The target is a bacterial VapC family toxin from a type II toxin-antitoxin system.

Target sequence: MFLLDTNICIFLIKKKNQILIDKINKNYNKGIFISTLTLAELEFGIQNSEQKEKNRISLIEFLTIFDVLPFEERDTQAFGIIKADLRKSGNLISSIDALLAAQAISRNLIFITNNTKEFKRVKNLIFEDWSQ

Starting nanobody, numbered sequentially along the chain: QLQLVESGGGLVQAGGSMRLSCAASGFTSISLMGWHRQAPGKQRELVAKIYEDGSNDDDSVKGRFTISRDNTKNTVYLQMNSLKVEDTAVYYCAAYQIYGGKIGFYWGQGTQVTVSS

Predicted complex (target, then binder):
Amino acid sequence: MFLLDTNICIFLIKKKNQILIDKINKNYNKGIFISTLTLAELEFGIQNSEQKEKNRISLIEFLTIFDVLPFEERDTQAFGIIKADLRKSGNLISSIDALLAAQAISRNLIFITNNTKEFKRVKNLIFEDWSQ
Amino acid sequence: QLQLVESGGGLVQAGGSMRLSCAASGFTSISLMGWHRQAPGKQRELVAKIYEDGSNDDDSVKGRFTISRDNTKNTVYLQMNSLKVEDTAVYYCAAYQIYGGKIGFYWGQGTQVTVSS
């Protein structure tokens, strides 16, 4: 089962990257999740948009395809471990990225991202780049 | 021409049951079909979805609604049981088609469901 990075969700909504679309088509029955953290970022994008109603419908269509996975208390311990490890090594990543990685680890999900340089530094994270 | 046509809506008493149907025409294949609803003053929300292989989320609306699909007729059904006034909404059929490496999402015109006390 898989968890999508926010940027991957944006590419899918805009229908950019045929390799990514092909990977989704092969795996859509295997459980593909979107975090509530990513949903919050997408909701901000709607409110900051000049075409709120159009973007609302696009998000509804997108969320029909994939299941939303709430970030929960059980994910918080993994976040603490990841942030502490990255701070010790001097490898800063955004708090949202660390929270997403934590959710993927705590839920035993494969994290789908195109930002492999940053996420390869997260211990115990299993990730794939479906854009290549 | 691709088309989704809902039927089966109307007025029903609270505690009652109703079955919605949605017939799809012009599609070569449909990866996912589903039902959404929009109550007055609310945003459209997913009610239930079903994949081509028949897999679905069986916990729709606290287990009161069951989605099913007949691929030979390209038709999706929504069985609604133990209806409540809060289920009053326009119900929209949706179809998601992955075809030729492209994503297409299609909406029906909607059917009104009104639950009276």

All structures and binding effects here are computed rather than measured.

What does F105→H do to the nanobody? In its CDR3 loop, F105 rests against the target's E61 and T64.

Result: The edit is predicted to diminish binding sharply, and no reliable bound arrangement emerges. Histidine keeps a ring, but is probably too small or too polar to replace phenylalanine here.

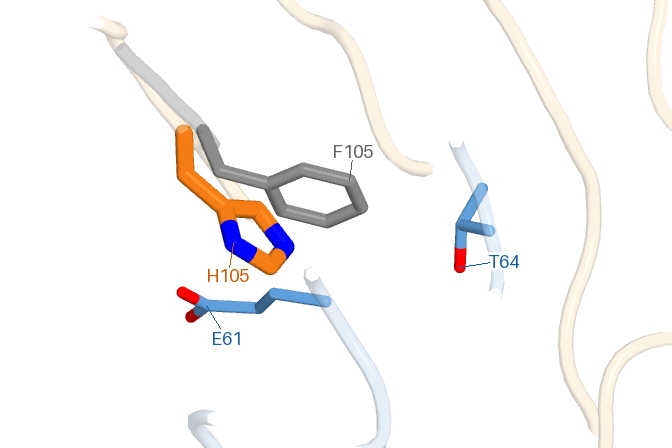
F105→H overlaid on the earlier pose, with the old side chain gray, the new one orange, and target E61 and T64 blue. Throughout, dashed lines are the polar contacts of just the one model drawn; only those that persist from model to model count as bonds in the text.

How does the starting design respond to G101→S + F105→L? The backbone of G101, also in CDR3, hydrogen-bonds to target Q18, while F105 covers target E61 and T64.

Result: The pair is strongly disfavored by the calculation. The complex is too uncertain to interpret, and either losing glycine's flexibility or losing the ring could be responsible.

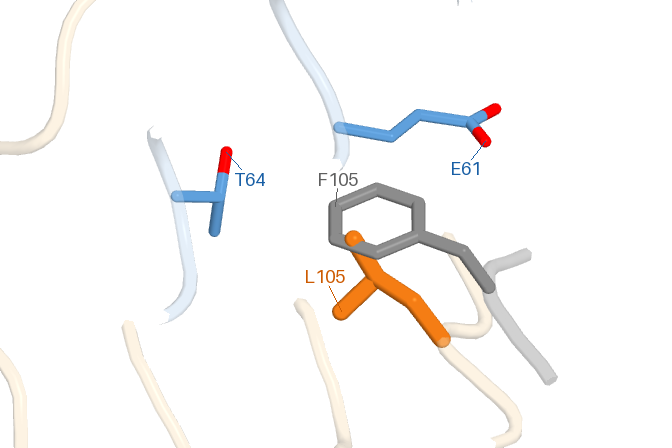
F105→L beside target E61 and T64.

What about K49→Q in CDR2? K49 forms a salt bridge with target D67 and a hydrogen bond to the backbone of target T64.

Result: Predicted binding falls steeply, leaving no dependable pose. Glutamine can donate hydrogen bonds, but it is shorter and neutral, which suggests that lysine's reach or charge matters.

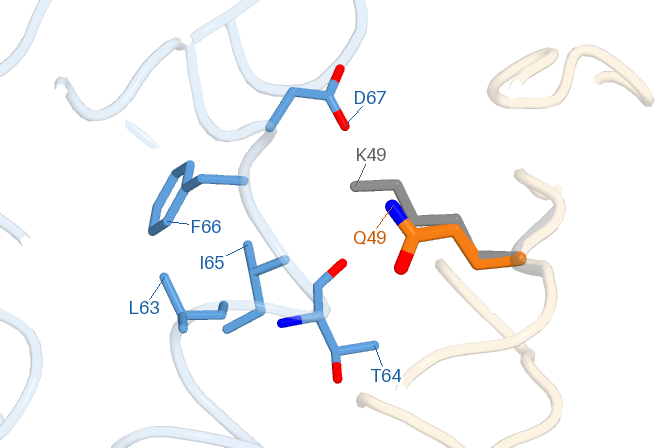
K49→Q overlaid on the earlier pose, near target T64 and D67.

Next, how does F105→V fare? It puts a small, branched side chain where the ring meets target E61 and T64.

Result: This design is heavily disfavored and cannot be placed on the target with confidence. Being hydrophobic is apparently not enough, perhaps because valine covers so little surface.

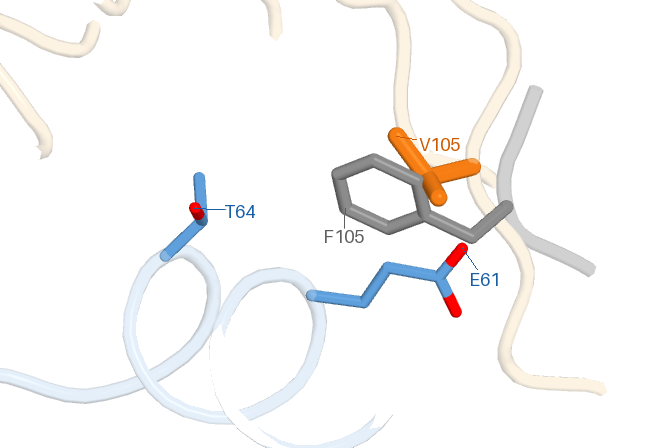
F105→V next to target E61 and T64.

What happens with L32→H + G101→Y? L32 in CDR1 touches target T64, and G101 makes its backbone bond to target Q18.

Result: Together they are predicted to diminish binding, so the starting design stays in place. No trustworthy structure shows whether the fault lies with polarity at 32, bulk at 101, or both.

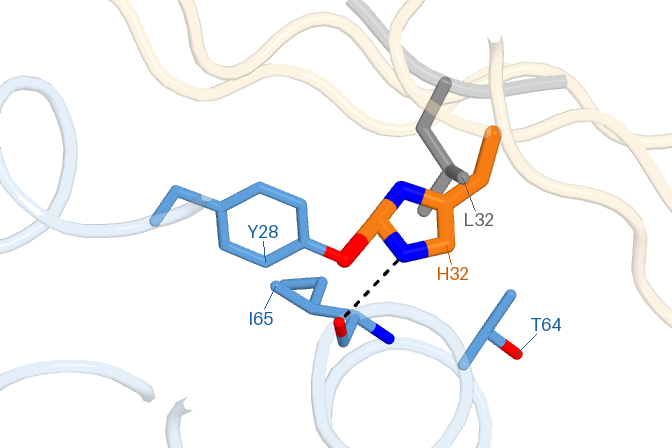
L32→H with target Y28, T64 and I65.

Does moving a side chain's branch point, as in I103→L, matter? I103 in CDR3 lies against target I21, and its backbone hydrogen-bonds to target K15.

Result: The edit is predicted to boost binding, making this the best design so far, and L103 carries forward. Leucine keeps the I21 contact but loses the K15 bond, so the contacts alone do not explain the gain.

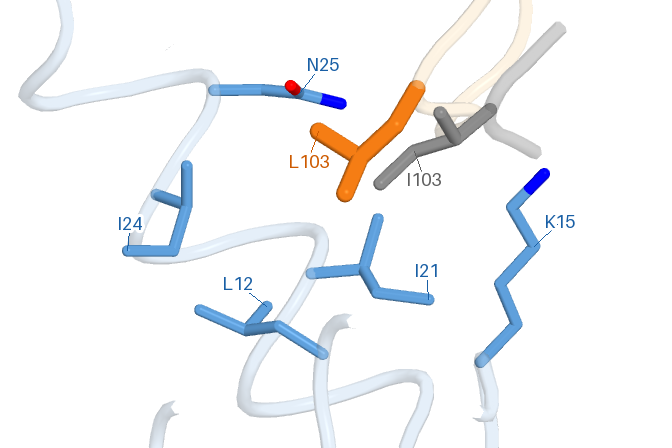
I103→L among target L12, K15, I21, I24 and N25.

With L103 in place, what does F105→H do? The binder's F105 now touches target I65 as well as E61 and T64.

Result: Histidine is again strongly disfavored by the calculation, with no credible pose. The apparent preference for a large nonpolar ring holds with either isoleucine or leucine at 103.

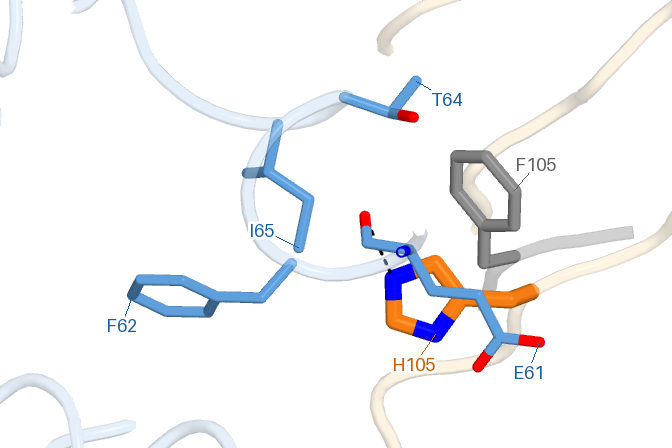
F105→H near target E61, F62, T64 and I65.

How about Y96→L + K102→Y, both in CDR3? Y96 hydrogen-bonds to target N25 and sits against Y28 and I65, whereas K102 only grazes target I21 and N25.

Result: Predicted binding is essentially unchanged, and neither edit is kept. L96 retains the I65 contact, and Y102 just brushes I21. Binder I98 loses touch with target Y28, and binder G101 with target Q18. These interactions may be dispensable, or the edits may offset each other.

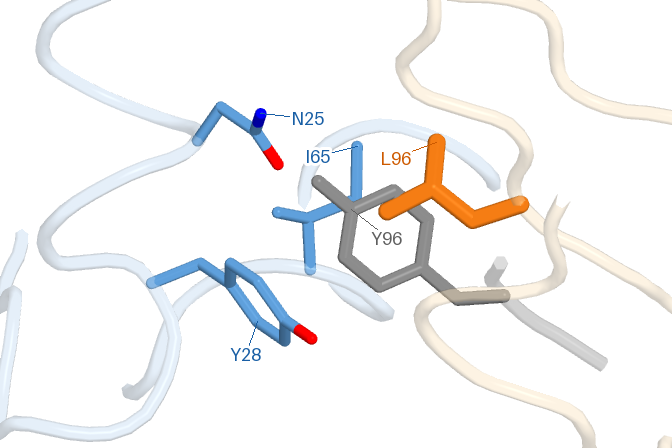
Y96→L beside target N25, Y28 and I65.

What comes of Y51→V + L103→K? Y51 in CDR2 leans on target Y28 and hydrogen-bonds to D67, while L103 meets target I21.

Result: A large drop in binding is predicted, and the nanobody's placement becomes uncertain. Removing an aromatic partner for Y28 and putting a charge beside nonpolar I21 are both plausible costs.

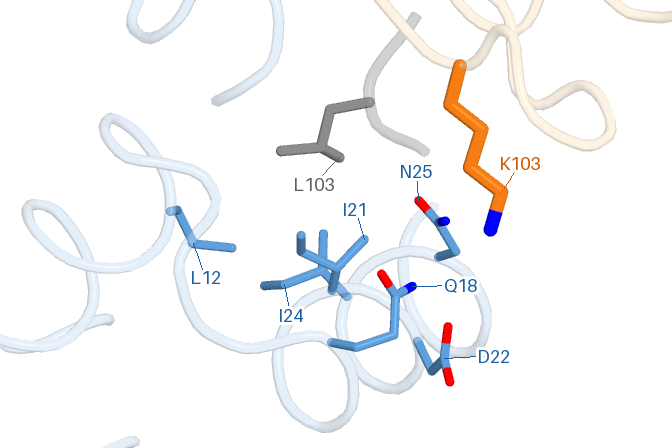
L103→K overlaid on the earlier pose, near target L12, I21 and I24.

How does the charge-preserving edit K49→R compare? In the best design so far, K49 pairs with target D67, touches T64, and hydrogen-bonds to the backbones of T64 and F66.

Result: Arginine is heavily disfavored, yielding no convincing complex. Since glutamine also fares badly, the site seems to need lysine's particular combination of length and a compact charged tip.

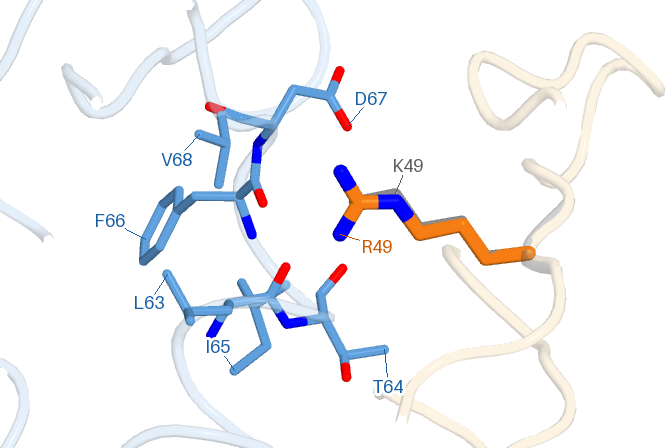
K49→R overlaid on the earlier pose, near target T64, F66 and D67.

What if CDR3 gains a ring at one position and gives one up at another, with L103→Y + F105→V? L103 contacts target I21, and F105 spans target E61, T64 and I65.

Result: The combination is predicted to diminish binding greatly, with no reliable pose to inspect. V105 was very costly alone in the starting design, so this says little about tyrosine at 103.

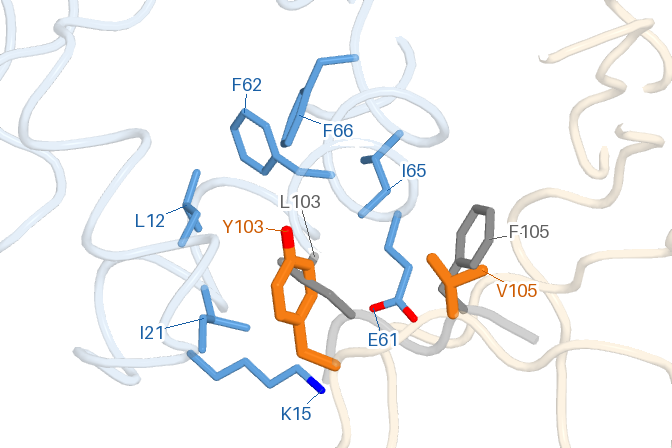
L103→Y + F105→V with target residues including I21, E61 and I65.

Where does L32→Y + G101→N lead? L32 sits against target T64, and G101 reaches target Q18 through its backbone.

Result: The calculation strongly disfavors this design and leaves its binding geometry unresolved. Tyrosine might crowd T64, or asparagine might distort the loop, but neither edit is tested alone.

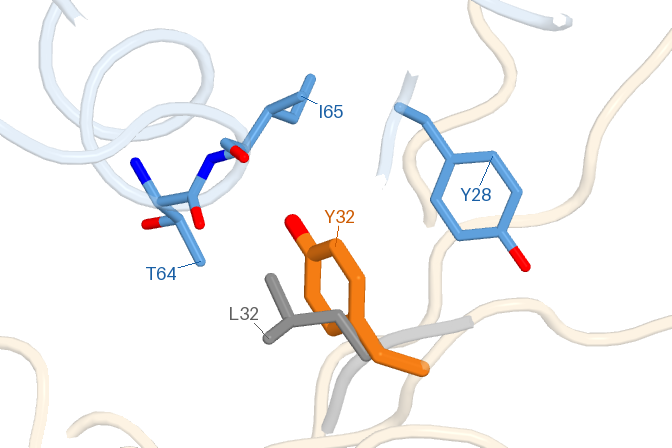
L32→Y near target Y28, T64 and I65.

What is the effect of Y96→L + L103→W? Y96 engages target N25, Y28 and I65, while L103 rests on target I21.

Result: Computed binding holds about level, and the edits are set aside. L96 keeps the I65 contact. W103 spreads across target L12, I21, I24, I65 and F66 and hydrogen-bonds to N25. This hydrophobic patch appears to have room for a big ring, though a broader footprint need not improve the prediction.

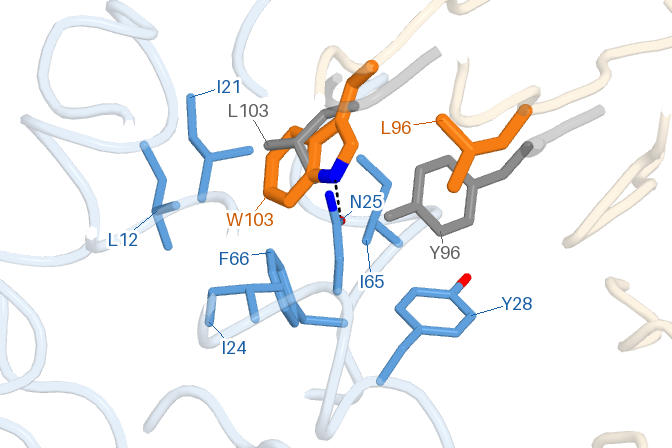
Y96→L + L103→W among target L12, I21, I24, N25, Y28, I65 and F66.

How does I30→D + Y51→Q play out? I30 in CDR1 has no consistent contact with the target, while Y51 touches target Y28 and bonds to D67.

Result: Binding is predicted to weaken markedly. D30 makes no lasting contact either, Q51 only skims Y28, and binder S31 loses its own contact with that ring. Poorer packing around Y28 is a likely cause, although the new negative charge could contribute.

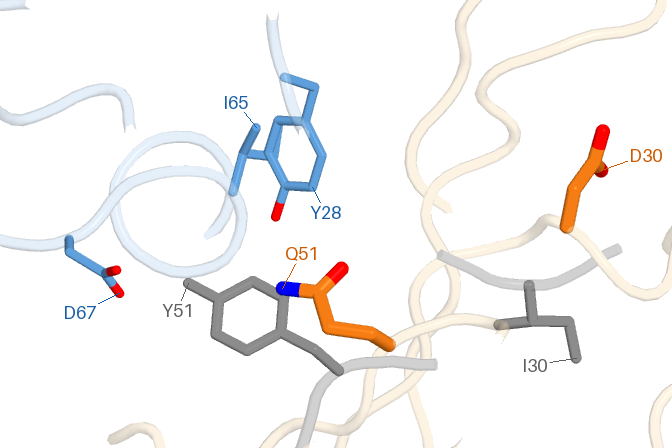
I30→D + Y51→Q with target Y28, I65 and D67.

And L103→M? This puts a flexible, unbranched side chain where leucine meets target I21.

Result: The calculation is indifferent, so leucine stays. Methionine also lies against I21, suggesting that more than one hydrophobic shape can serve here.

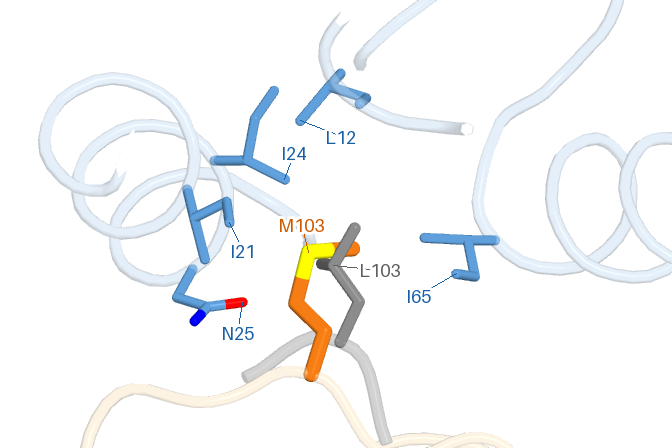
L103→M among target L12, I21, I24, N25 and I65.

What follows from Y96→F + F105→S? Y96 bonds to target N25 and touches Y28 and I65, while F105 covers target E61, T64 and I65.

Result: The pair is strongly disfavored. F96 shifts onto E61, T64 and I65, and S105 touches and hydrogen-bonds to E61. Binder S31, I98 and W107 lose their packing against target Y28, N25 and I60, respectively. One reading is that F96 moves toward the space vacated at 105, at a cost to the surrounding interface.

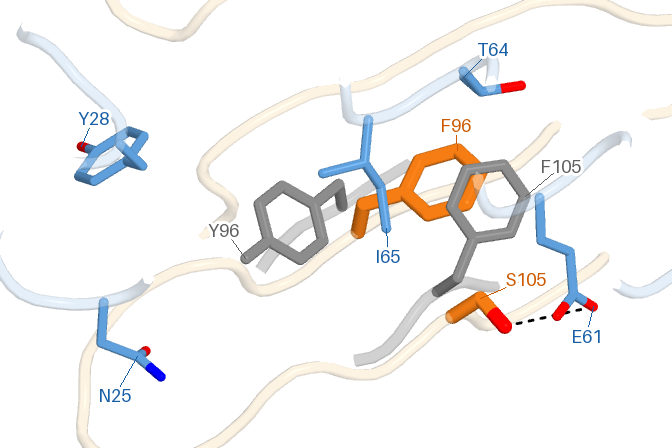
Y96→F + F105→S near target N25, Y28, E61, T64 and I65.

What happens when two tyrosines are replaced in Y51→F + Y96→L? Both touch target Y28. Y51 also bonds to target D67, while Y96 bonds to target N25 and contacts I65.

Result: This design is favored by the calculation and becomes the best design so far, adding F51 and L96 to L103. F51 stays against Y28 and L96 against I65, without the tyrosines' hydrogen bonds. Binder D53 gains a hydrogen bond to target N29, while binder I98, G101 and F105 lose contact with target Y28, Q18 and I65, respectively. Earlier pairs containing L96 were neutral, which hints at a role for F51, but no design isolates it.

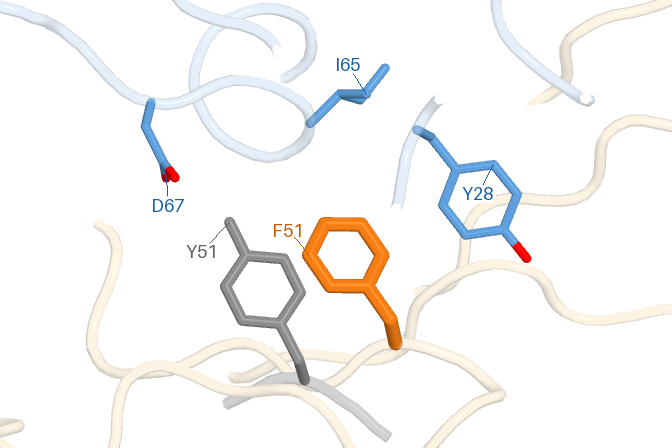
Y51→F beside target Y28, I65 and D67.

From there, what does S31→L + L96→F do? S31 in CDR1 touches target Y28, and L96 touches target I65.

Result: The edits are predicted to boost binding, and both are kept. L31 lies against Y28, and F96 reaches both Y28 and I65. Binder K49 and I98 gain packing against target T64 and I24, respectively. Binder G101 recovers its bond to target Q18, while binder D53 loses its bond to target N29. Fuller nonpolar cover around Y28 may explain the gain, though the credit cannot be divided between the edits.

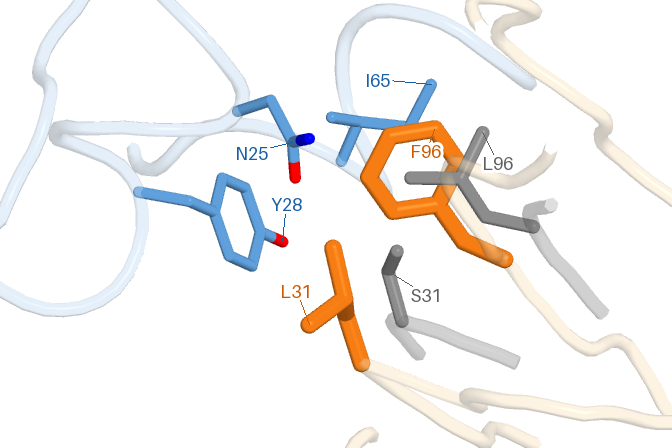
S31→L + L96→F with target N25, Y28 and I65.

The best design overall carries S31→L + Y51→F + Y96→F + I103→L and is predicted to bind far better than the start.

Its sequence: QLQLVESGGGLVQAGGSMRLSCAASGFTSILLMGWHRQAPGKQRELVAKIFEDGSNDDDSVKGRFTISRDNTKNTVYLQMNSLKVEDTAVYYCAAFQIYGGKLGFYWGQGTQVTVSS

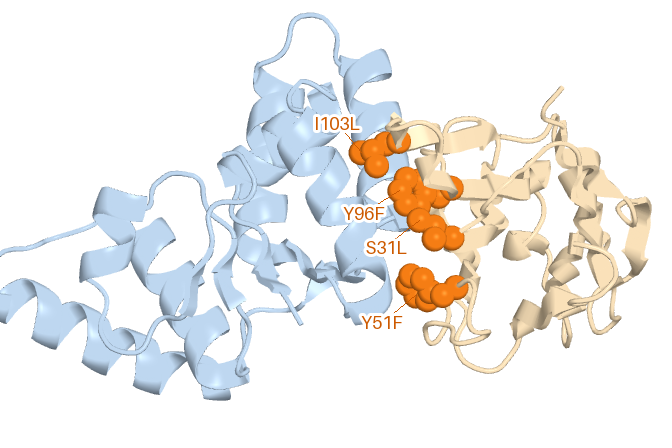
The whole final complex, with the target pale blue, the binder pale orange, and side chains that differ from the start as orange spheres.

For this target, the predictions favor a largely nonpolar binding face with a precisely placed charge. Keep the binder's K49, which meets target D67 and the T64 backbone, since neither glutamine nor arginine substitutes for it. Keep F105 over target E61, T64 and I65 too, as every design with a smaller or more polar residue there is strongly disfavored.

Around target Y28, the favored combination is leucine at binder position 31 with phenylalanines at 51 and 96. Against target I21, position 103 suits leucine or methionine better than isoleucine. The binder's unedited framework also takes part, with H36 on target T64, Q43 on target R56, and W107 on target I60 and E61.

On weaker evidence, drawn only from paired edits, the predictions favor retaining the binder's L32 and G101, keeping a ring at 51, and avoiding a charge at 103.